# Side-chain replacements in a minibinder for an HPr domain-containing protein

The target is an HPr domain-containing protein.

Target sequence: MTETCVCRETVSNEAGLHARPCHALVSAALEFESGLRVSHGGREVNGKSILELMTLGVVCGGELEFRAEGPDAEALIARVSELVSSGFGEGF

Starting binder sequence: SREEFIRILKMVYNEVKKHGEEESFPSILRMILKEFTSDERIHRRLERALEEGKSAEDIQEIVLKIVQ

Here is the predicted structure of the unmutated complex.
């Protein structure tokens, strides 16, 4: 049975979800077999697509919801949650 | 779409230039180009420009010409 895991994170890095954070998220997500959906402001995009992620326009303080579904969904959620909570290595 | 790719390419270029992060531009560009096209000739032209040590500005111009 395929697992579905969900978490919510707030973007804390000053520049928001710009190109480098999007690249980091996709790079991490591509290591997993599970699918990833990312939601913000009523929009949901494919978390393994940098083009779609870049369209979200998430600023510092914006909230993201991650939904992973598949055999390694729990590990995928843990990885992306850590990336967001750590500020994508950009401080603050 | 081609218009969406061009918009995102320009946005990425401006962001890496603004933040002094041009070192990140090649890996990000490879990723967005892969989603736009699987045409090996286009990817090979990008890799050649990267191997030649061209600037982020020159690479952006090359890719813009290729996708038009």
């Amino acid at each position: 049975m395929t697992e579905t895991c969900v978490c919510r994170e707030t973007v804390s890095n000053e520049a928001g979800l710009h190109a480098r954070p999007c690249h980091a998220l996709v790079s991490a997500a591509l290591e997993f077999e599970s699918g990833l959906r990312v939601s913000h402001g009523g929009r949901e995009v494919n978390g393994k697509s940098i083009l779609e992620l870049m369209t979200l326009g998430v600023v510092c303080g914006g909230e993201l919801e991650f939904r992973a579904e598949g055999p390694d969904a729990e590990a995928l959620i843990a990885r992306v949650s850590e990336l967001v909570s750590s500020g994508f290595g950009e401080g603050f | 779409s081609r218009e969406e790719f061009i918009r995102i390419l320009k946005m990425v270029y401006n962001e890496v230039k603004k933040h002094g992060e041009e070192e990140s531009f090649p890996s990000i560009l490879r990723m967005i180009l892969k989603e736009f096209t699987s045409d090996e000739r286009i990817h090979r032209r990008l890799e050649r420009a990267l191997e030649e040590g061209k600037s982020a500005e020159d690479i952006q111009e090359i890719v813009l010409k290729i996708v038009q």

Every structure and outcome here is a computed prediction, with no measurement of affinity behind it.

## Binder helices 1 and 2

Problem: How does the starting binder respond to V12A, E15I and I28K together?

Solution: The variant ranks lower, so the start remains the working design. Neither binder can be placed on the target with confidence, which leaves no reliable contacts to explain the difference.

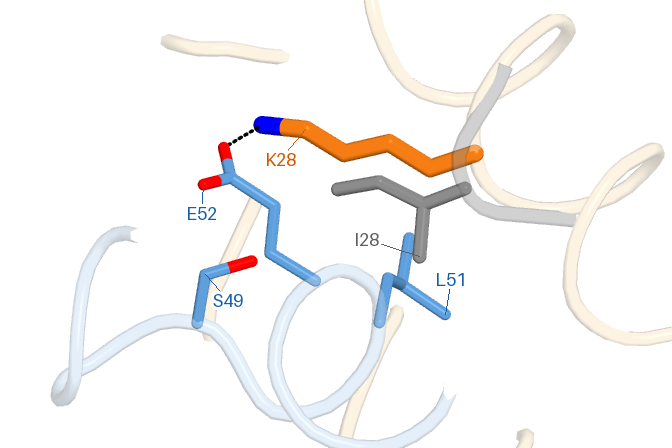
I28K near target Ser49, Leu51 and Glu52, with the old binder laid onto the new pose, the old side chain in gray, the new one in orange and target residues in blue. Only one of the repeated predictions is pictured each time, with dashes for its possible hydrogen bonds; the text goes by what most predictions agree on, which may be fewer bonds.

Problem: What does E15D do on its own?

Solution: This replacement is predicted to be highly advantageous and enters the working design. The binder now has a well-defined pose, with Asp15 on helix 1 resting against target His18 and Ala19. Aspartate has the charge of glutamate but is one methylene shorter, so the gain probably comes from a better fit.

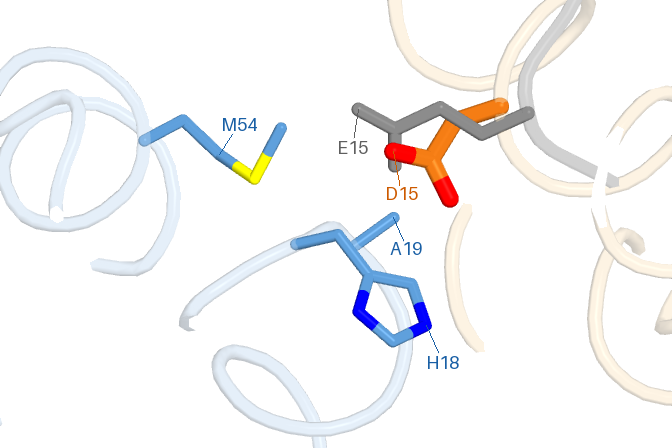
E15D beside target His18, Ala19 and Met54.

Problem: Where does a variant with R7Q, E21W and I28Q rank?

Solution: It ranks lower than the working design. Binder Glu21 had a hydrogen bond to target His18 and a salt bridge with target Arg20, while binder Ile28 lay against target Ala19 and His23. The variant sits differently, with Trp21 on target Leu51 and Glu52 and Gln28 also on Leu51. Binder position 7 only grazes the target in either pose. Losing a charged anchor and a nonpolar one together may explain the move.

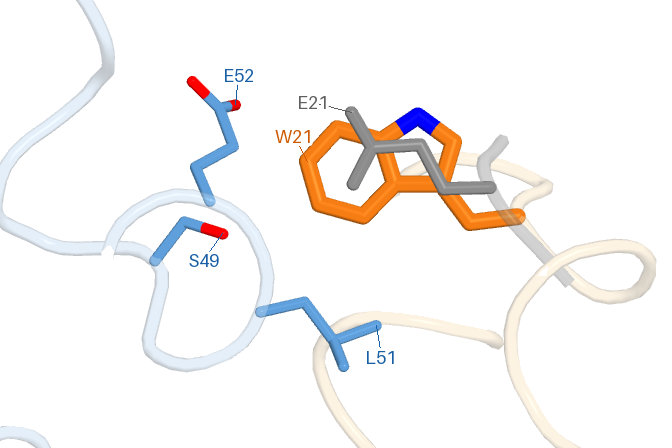
E21W with target Ser49, Leu51 and Glu52, the old binder laid onto the new pose.

Problem: What comes of pairing F36L with I62R?

Solution: The variant is predicted to bind better, and both replacements are kept. On binder helix 2, Phe36 had no lasting contact, whereas Leu36 meets target Leu51, a natural match of aliphatic side chains. Binder Val12 also shifts from target Ala19 to Met54, which binder Ile8 leaves. Position 62, on helix 4, makes no consistent contact before or after, though this round cannot rule out a contribution from it.

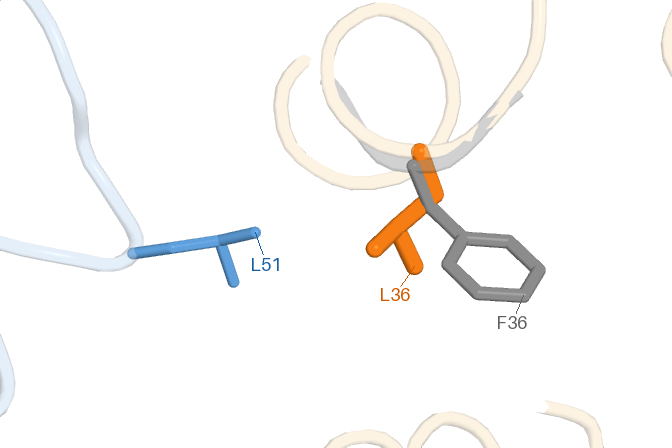
F36L next to target Leu51.

## Helix 1 and the target surface it faces

Problem: How does I8M compare with the working design?

Solution: It ranks lower and is set aside. Binder Met8 keeps the contact that Ile8 had with target Leu51 and also reaches Met54, but binder Ile32 comes away from target Ile50. The longer, more flexible side chain may gain its reach at the expense of packing nearby.

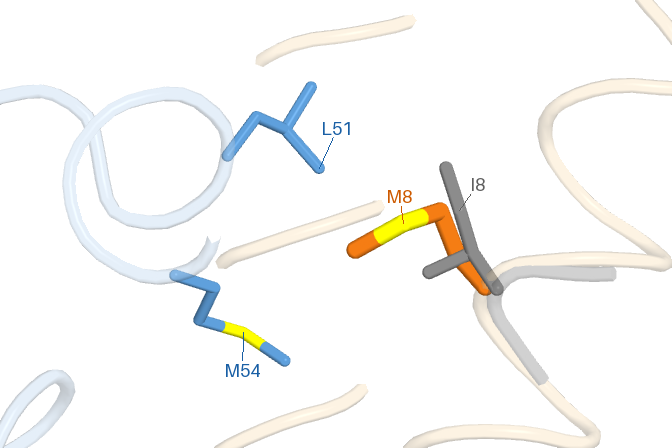
I8M with target Leu51 and Met54.

Problem: What is the effect of D15S?

Solution: The replacement is predicted to be damaging. In the working design, Asp15 lies against target His18 and Ala19 and forms a hydrogen bond with the Ala19 backbone. Ser15 loses that bond and only brushes the two residues. Serine is probably too short to stand in for the carboxylate, and a new contact between binder Ile28 and target Arg20 does not compensate.

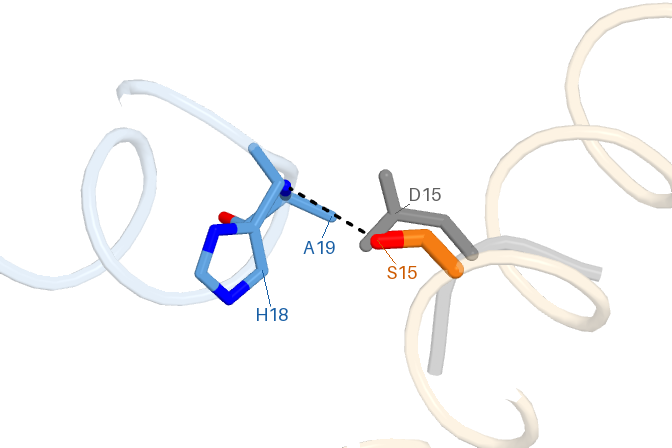
D15S beside target His18 and Ala19.

Problem: How does the binder fare with V12K?

Solution: It is predicted to bind far worse. Binder Val12 touched target Met54, while Lys12 contacts target Ala19. Binder Asp15 loses its packing on that alanine, Glu21 its hydrogen bond to target His18, and Met31 its contact with target Ser27. Although binder Glu35 gains a bond to the backbone of target Leu51, the long, charged lysine seems to crowd a spot better suited to valine.

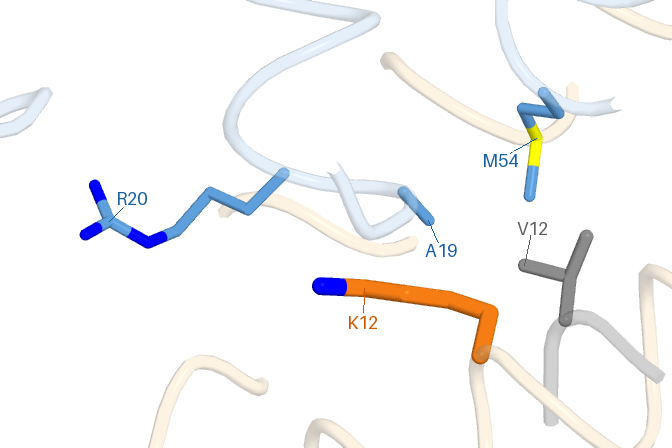
V12K with target Ala19, Arg20 and Met54.

## Helix 2 and the adjoining end of helix 1

Problem: What happens when M31I and I32Y are combined?

Solution: The pair ranks much lower. Binder Met31 spans target His23, Val26, Ser27 and Ile50, and the shorter, branched Ile31 no longer reaches Ser27. Binder Tyr32 contacts target Ile50 and Leu51 as Ile32 did, while binder Val12 leaves target Met54. These modest changes hardly explain so large a drop. The bulk of tyrosine may contribute, but its effect is not isolated.

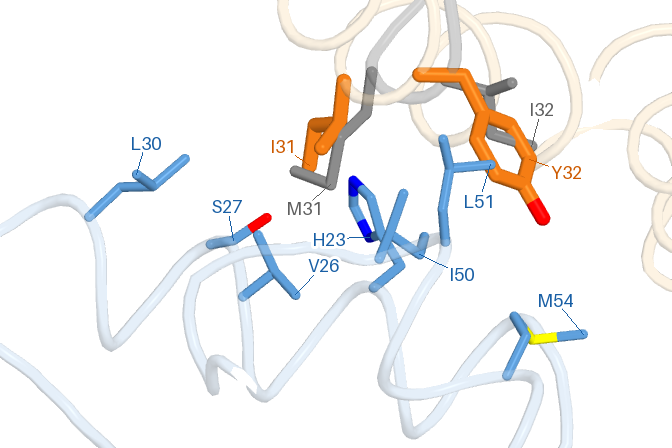
M31I and I32Y among target His23, Val26, Ser27, Leu30, Ile50, Leu51 and Met54.

Problem: What do H19K and E21Y do together?

Solution: They are predicted to be severely damaging. Binder His19 rested on target Ala15 and His18, and binder Glu21 engaged target His18 and Arg20, but the variant has no dependable pose. Removing an acid and adding a base near a target arginine plausibly spoils the charge match.

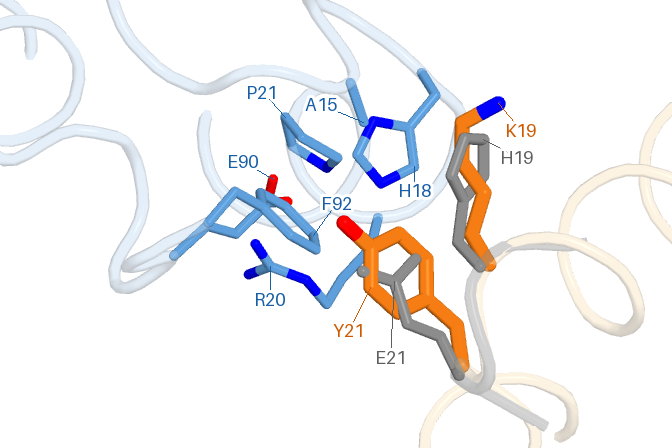
E21Y and H19K near target Ala15, His18, Arg20 and Glu90, with the variant laid onto the earlier design's pose.

Problem: What does E21G change when made alone?

Solution: Predicted binding is far worse. Binder Gly21 gives up the hydrogen bond to target His18 and the salt bridge with target Arg20, which it now scarcely meets. Binder Asp15 picks up a bond to His18, and binder Ile32 loses target Ile50. The glutamate's interactions appear to outweigh its closeness to the like charge of target Glu90, though glycine may also loosen the start of helix 2.

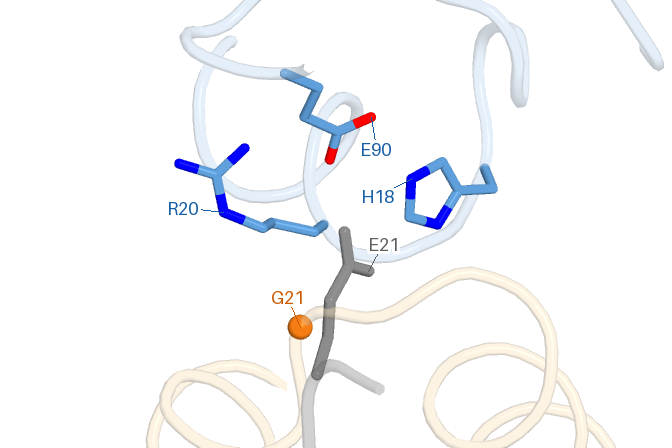
E21G with target His18, Arg20 and Glu90.

Problem: Where does I28F place the design?

Solution: It ranks far below the working design. Binder Phe28 keeps the isoleucine's contacts with target Ala19 and His23 and adds Arg20. New hydrogen bonds link binder Asp15 to target His18 and binder Ser27 to target His23. However, binder Glu21 loses its bond to His18, and binder Leu36 parts from target Leu51. The ring may be too bulky for helix 2 to sit well at both ends.

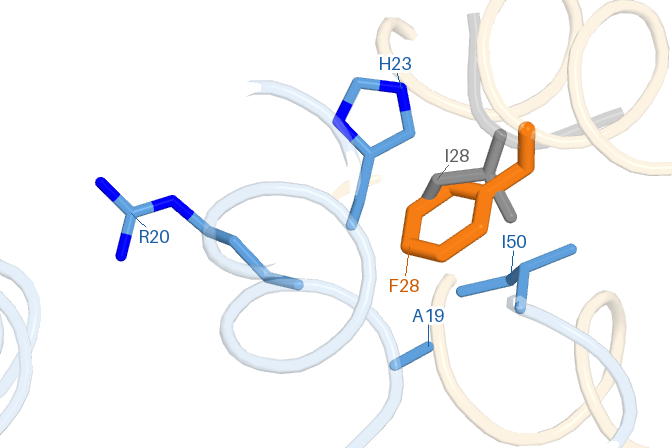
I28F among target Ala19, Arg20, His23 and Ile50.

Problem: How do D15K, E21Q and S24N perform as a set?

Solution: The set is predicted to be very damaging. Binder Asp15 bonded to the backbone of target Ala19, Glu21 paired with target Arg20, and Ser24 just skimmed that arginine. With one acid reversed in charge and the other neutralized, the binder's placement becomes uncertain. The loss of negative charge is a likely cause, though no single replacement can be blamed.

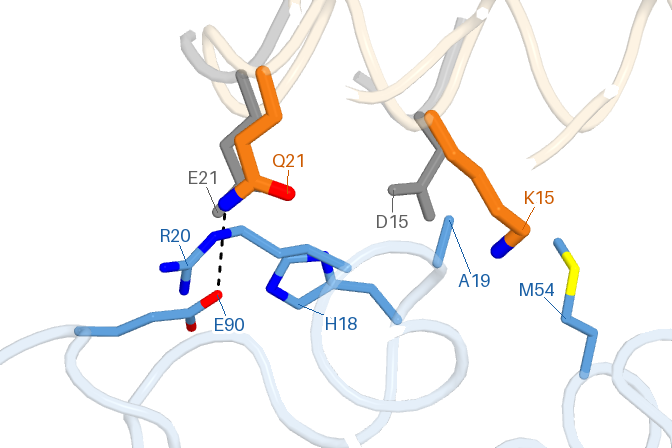
E21Q and D15K with target His18, Ala19, Arg20, Met54 and Glu90.

Problem: What results from D15I, S27F and E35H?

Solution: This variant is predicted to bind much worse, and no reliable pose emerges. Isoleucine cannot supply the side-chain hydrogen bond of binder Asp15, and phenylalanine adds bulk where binder Ser27 met target His23. Histidine replaces binder Glu35, which lay against target Ser49 and Leu51 and hydrogen-bonded to Ser49 and the Ile50 backbone. Any of these changes could contribute.

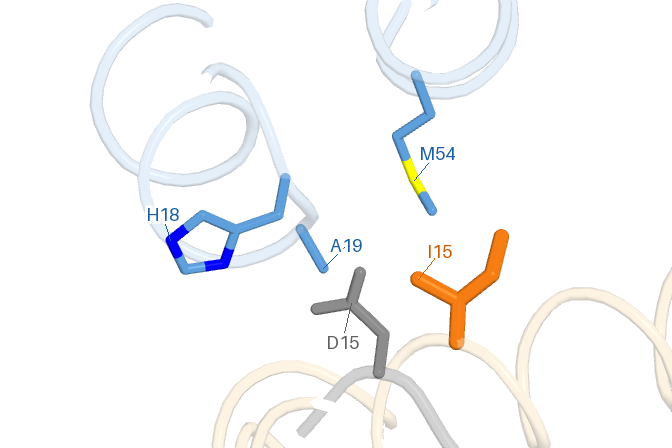
D15I beside target His18, Ala19 and Met54.

## Around target Ser49, Ile50 and Leu51

Problem: How does the combination of S24T and M31E rank?

Solution: It ranks lower. Binder Thr24 makes fuller contact with target Arg20 than serine did. Binder Glu31 keeps target His23 and Ile50 but drops the methionine's contacts with target Val26 and Ser27, and binder Ile32 loses Ile50. A carboxylate is probably a poor match for this largely nonpolar patch.

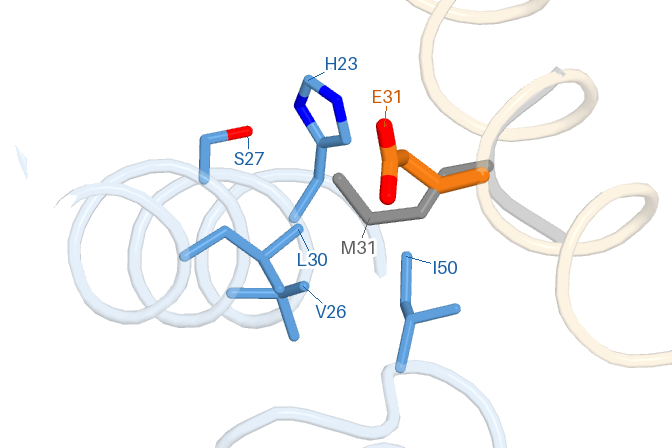
M31E with target His23, Val26, Ser27, Leu30 and Ile50.

Problem: What follows from S24Y with E35L?

Solution: The pair is predicted to be damaging. Binder Tyr24 settles against target Arg20, which serine only grazed. Binder Leu35 still touches target Leu51 but cannot make the glutamate's hydrogen bonds to target Ser49 and the Ile50 backbone. Binder Ile32 also slips off Ile50. The lost polar contacts may cost more than the added packing returns.

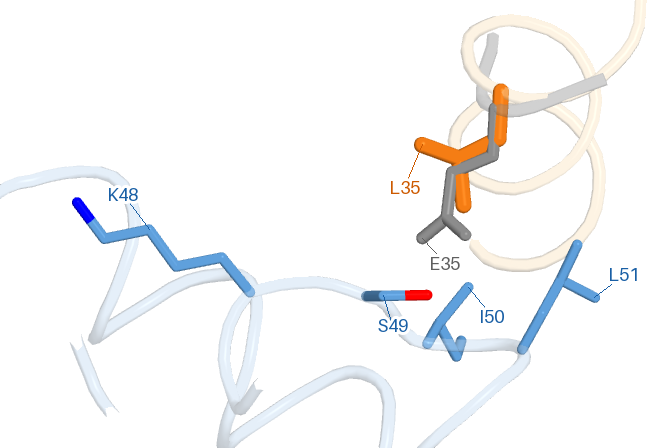
E35L beside target Lys48, Ser49, Ile50 and Leu51.

Problem: What does E35Y do by itself?

Solution: The design ranks far lower, and its position on the target is no longer clear. Binder Glu35 offered a carboxylate to target Ser49 and the backbone of Ile50 at the start of a helix, where exposed amide groups often favor a negative charge. A large, neutral tyrosine presumably cannot fill that role.

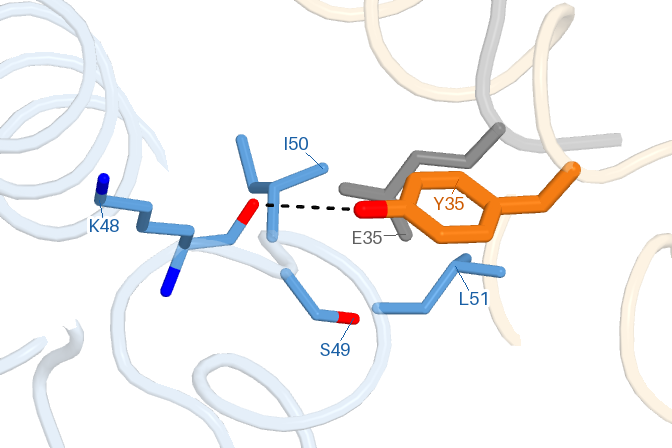
E35Y beside target Lys48, Ser49, Ile50 and Leu51.

Problem: How does I32V affect the working design?

Solution: The replacement is predicted to be advantageous and is carried forward. Binder Val32 touches target Ile50 and Leu51, as isoleucine did. Binder Glu35 gains a hydrogen bond to the Leu51 backbone and binder Ile28 reaches target Arg20, while Val12 leaves target Met54 and Asp15 leaves target His18. Trimming one carbon may let helix 2 seat more comfortably.

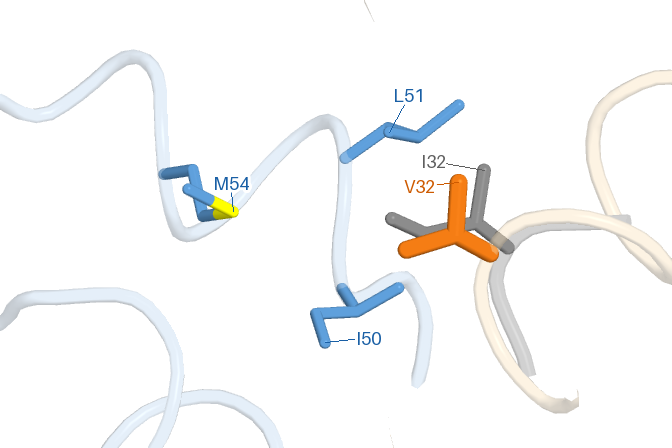
I32V with target Ile50, Leu51 and Met54.

Problem: What is the outcome of H19N, V32A and L36V in one round?

Solution: The variant ranks higher and becomes the working design. Binder Asn19 keeps the histidine's contact with target His18. Binder Ala32 now only brushes target Ile50 and Leu51, and Val36 hardly reaches Leu51. Binder Met11 gains target Met54, while Met31 loses target Ser27. Smaller side chains may ease the fit, but the contacts do not clearly explain the gain, and none of the replacements can be credited alone.

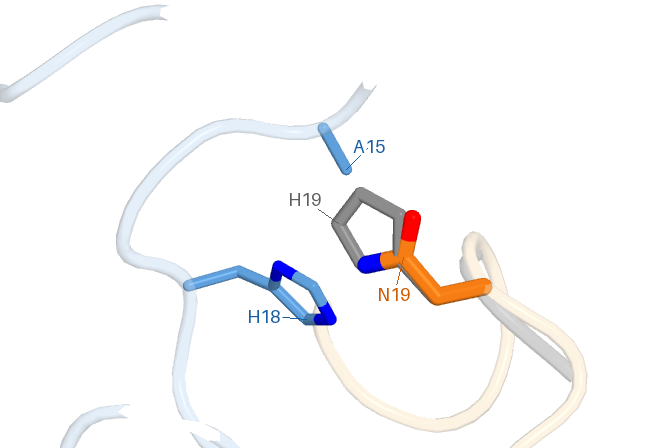
H19N near target Ala15 and His18.

## The whole interface

The best design overall comes from that last round and is predicted to bind far better than the start. Relative to the starting sequence, it carries E15D, H19N, I32A, F36V and I62R.

Final binder sequence: SREEFIRILKMVYNDVKKNGEEESFPSILRMALKEVTSDERIHRRLERALEEGKSAEDIQERVLKIVQ

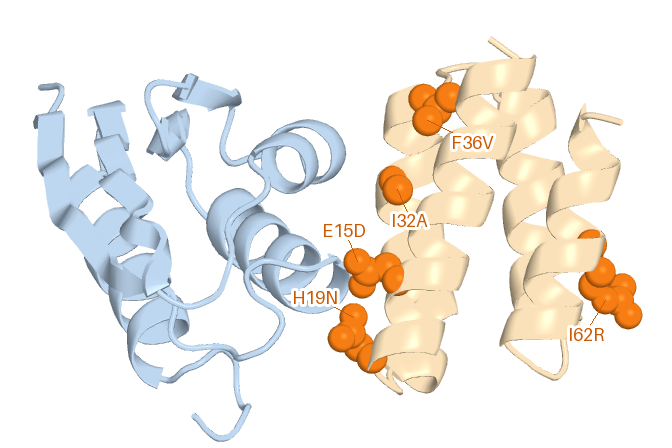
The final complex, with the target in pale blue, the binder in pale orange and the side chains that differ from the start as orange spheres.

The predictions favor three acidic anchors on the binder. Asp15 bonds to the backbone of target Ala19 and outranks both glutamate and serine. Glu21 engages target His18 and Arg20, and Glu35 bonds to target Ser49 and the backbone of Ile50 and Leu51.

Between these anchors, the favored side chains are nonpolar and of moderate size: binder Ile28 against target Ala19, Arg20 and His23, and binder Met31 against target His23, Val26 and Ile50. From helix 1, Ile8, Met11 and Asn19 meet target Leu51, Met54 and His18, respectively. Small aliphatic residues appear to suit binder positions 32 and 36, although only I32V is tested alone.

The predictions argue against removing any of the three acids, and against methionine at binder position 8, lysine at 12 or phenylalanine at 28. Glutamate at 31 and tyrosine at 32 are also suspect, on the weaker evidence of combined replacements. On this target, added bulk and extra contacts tend to rank lower when they disturb the existing anchors or packing.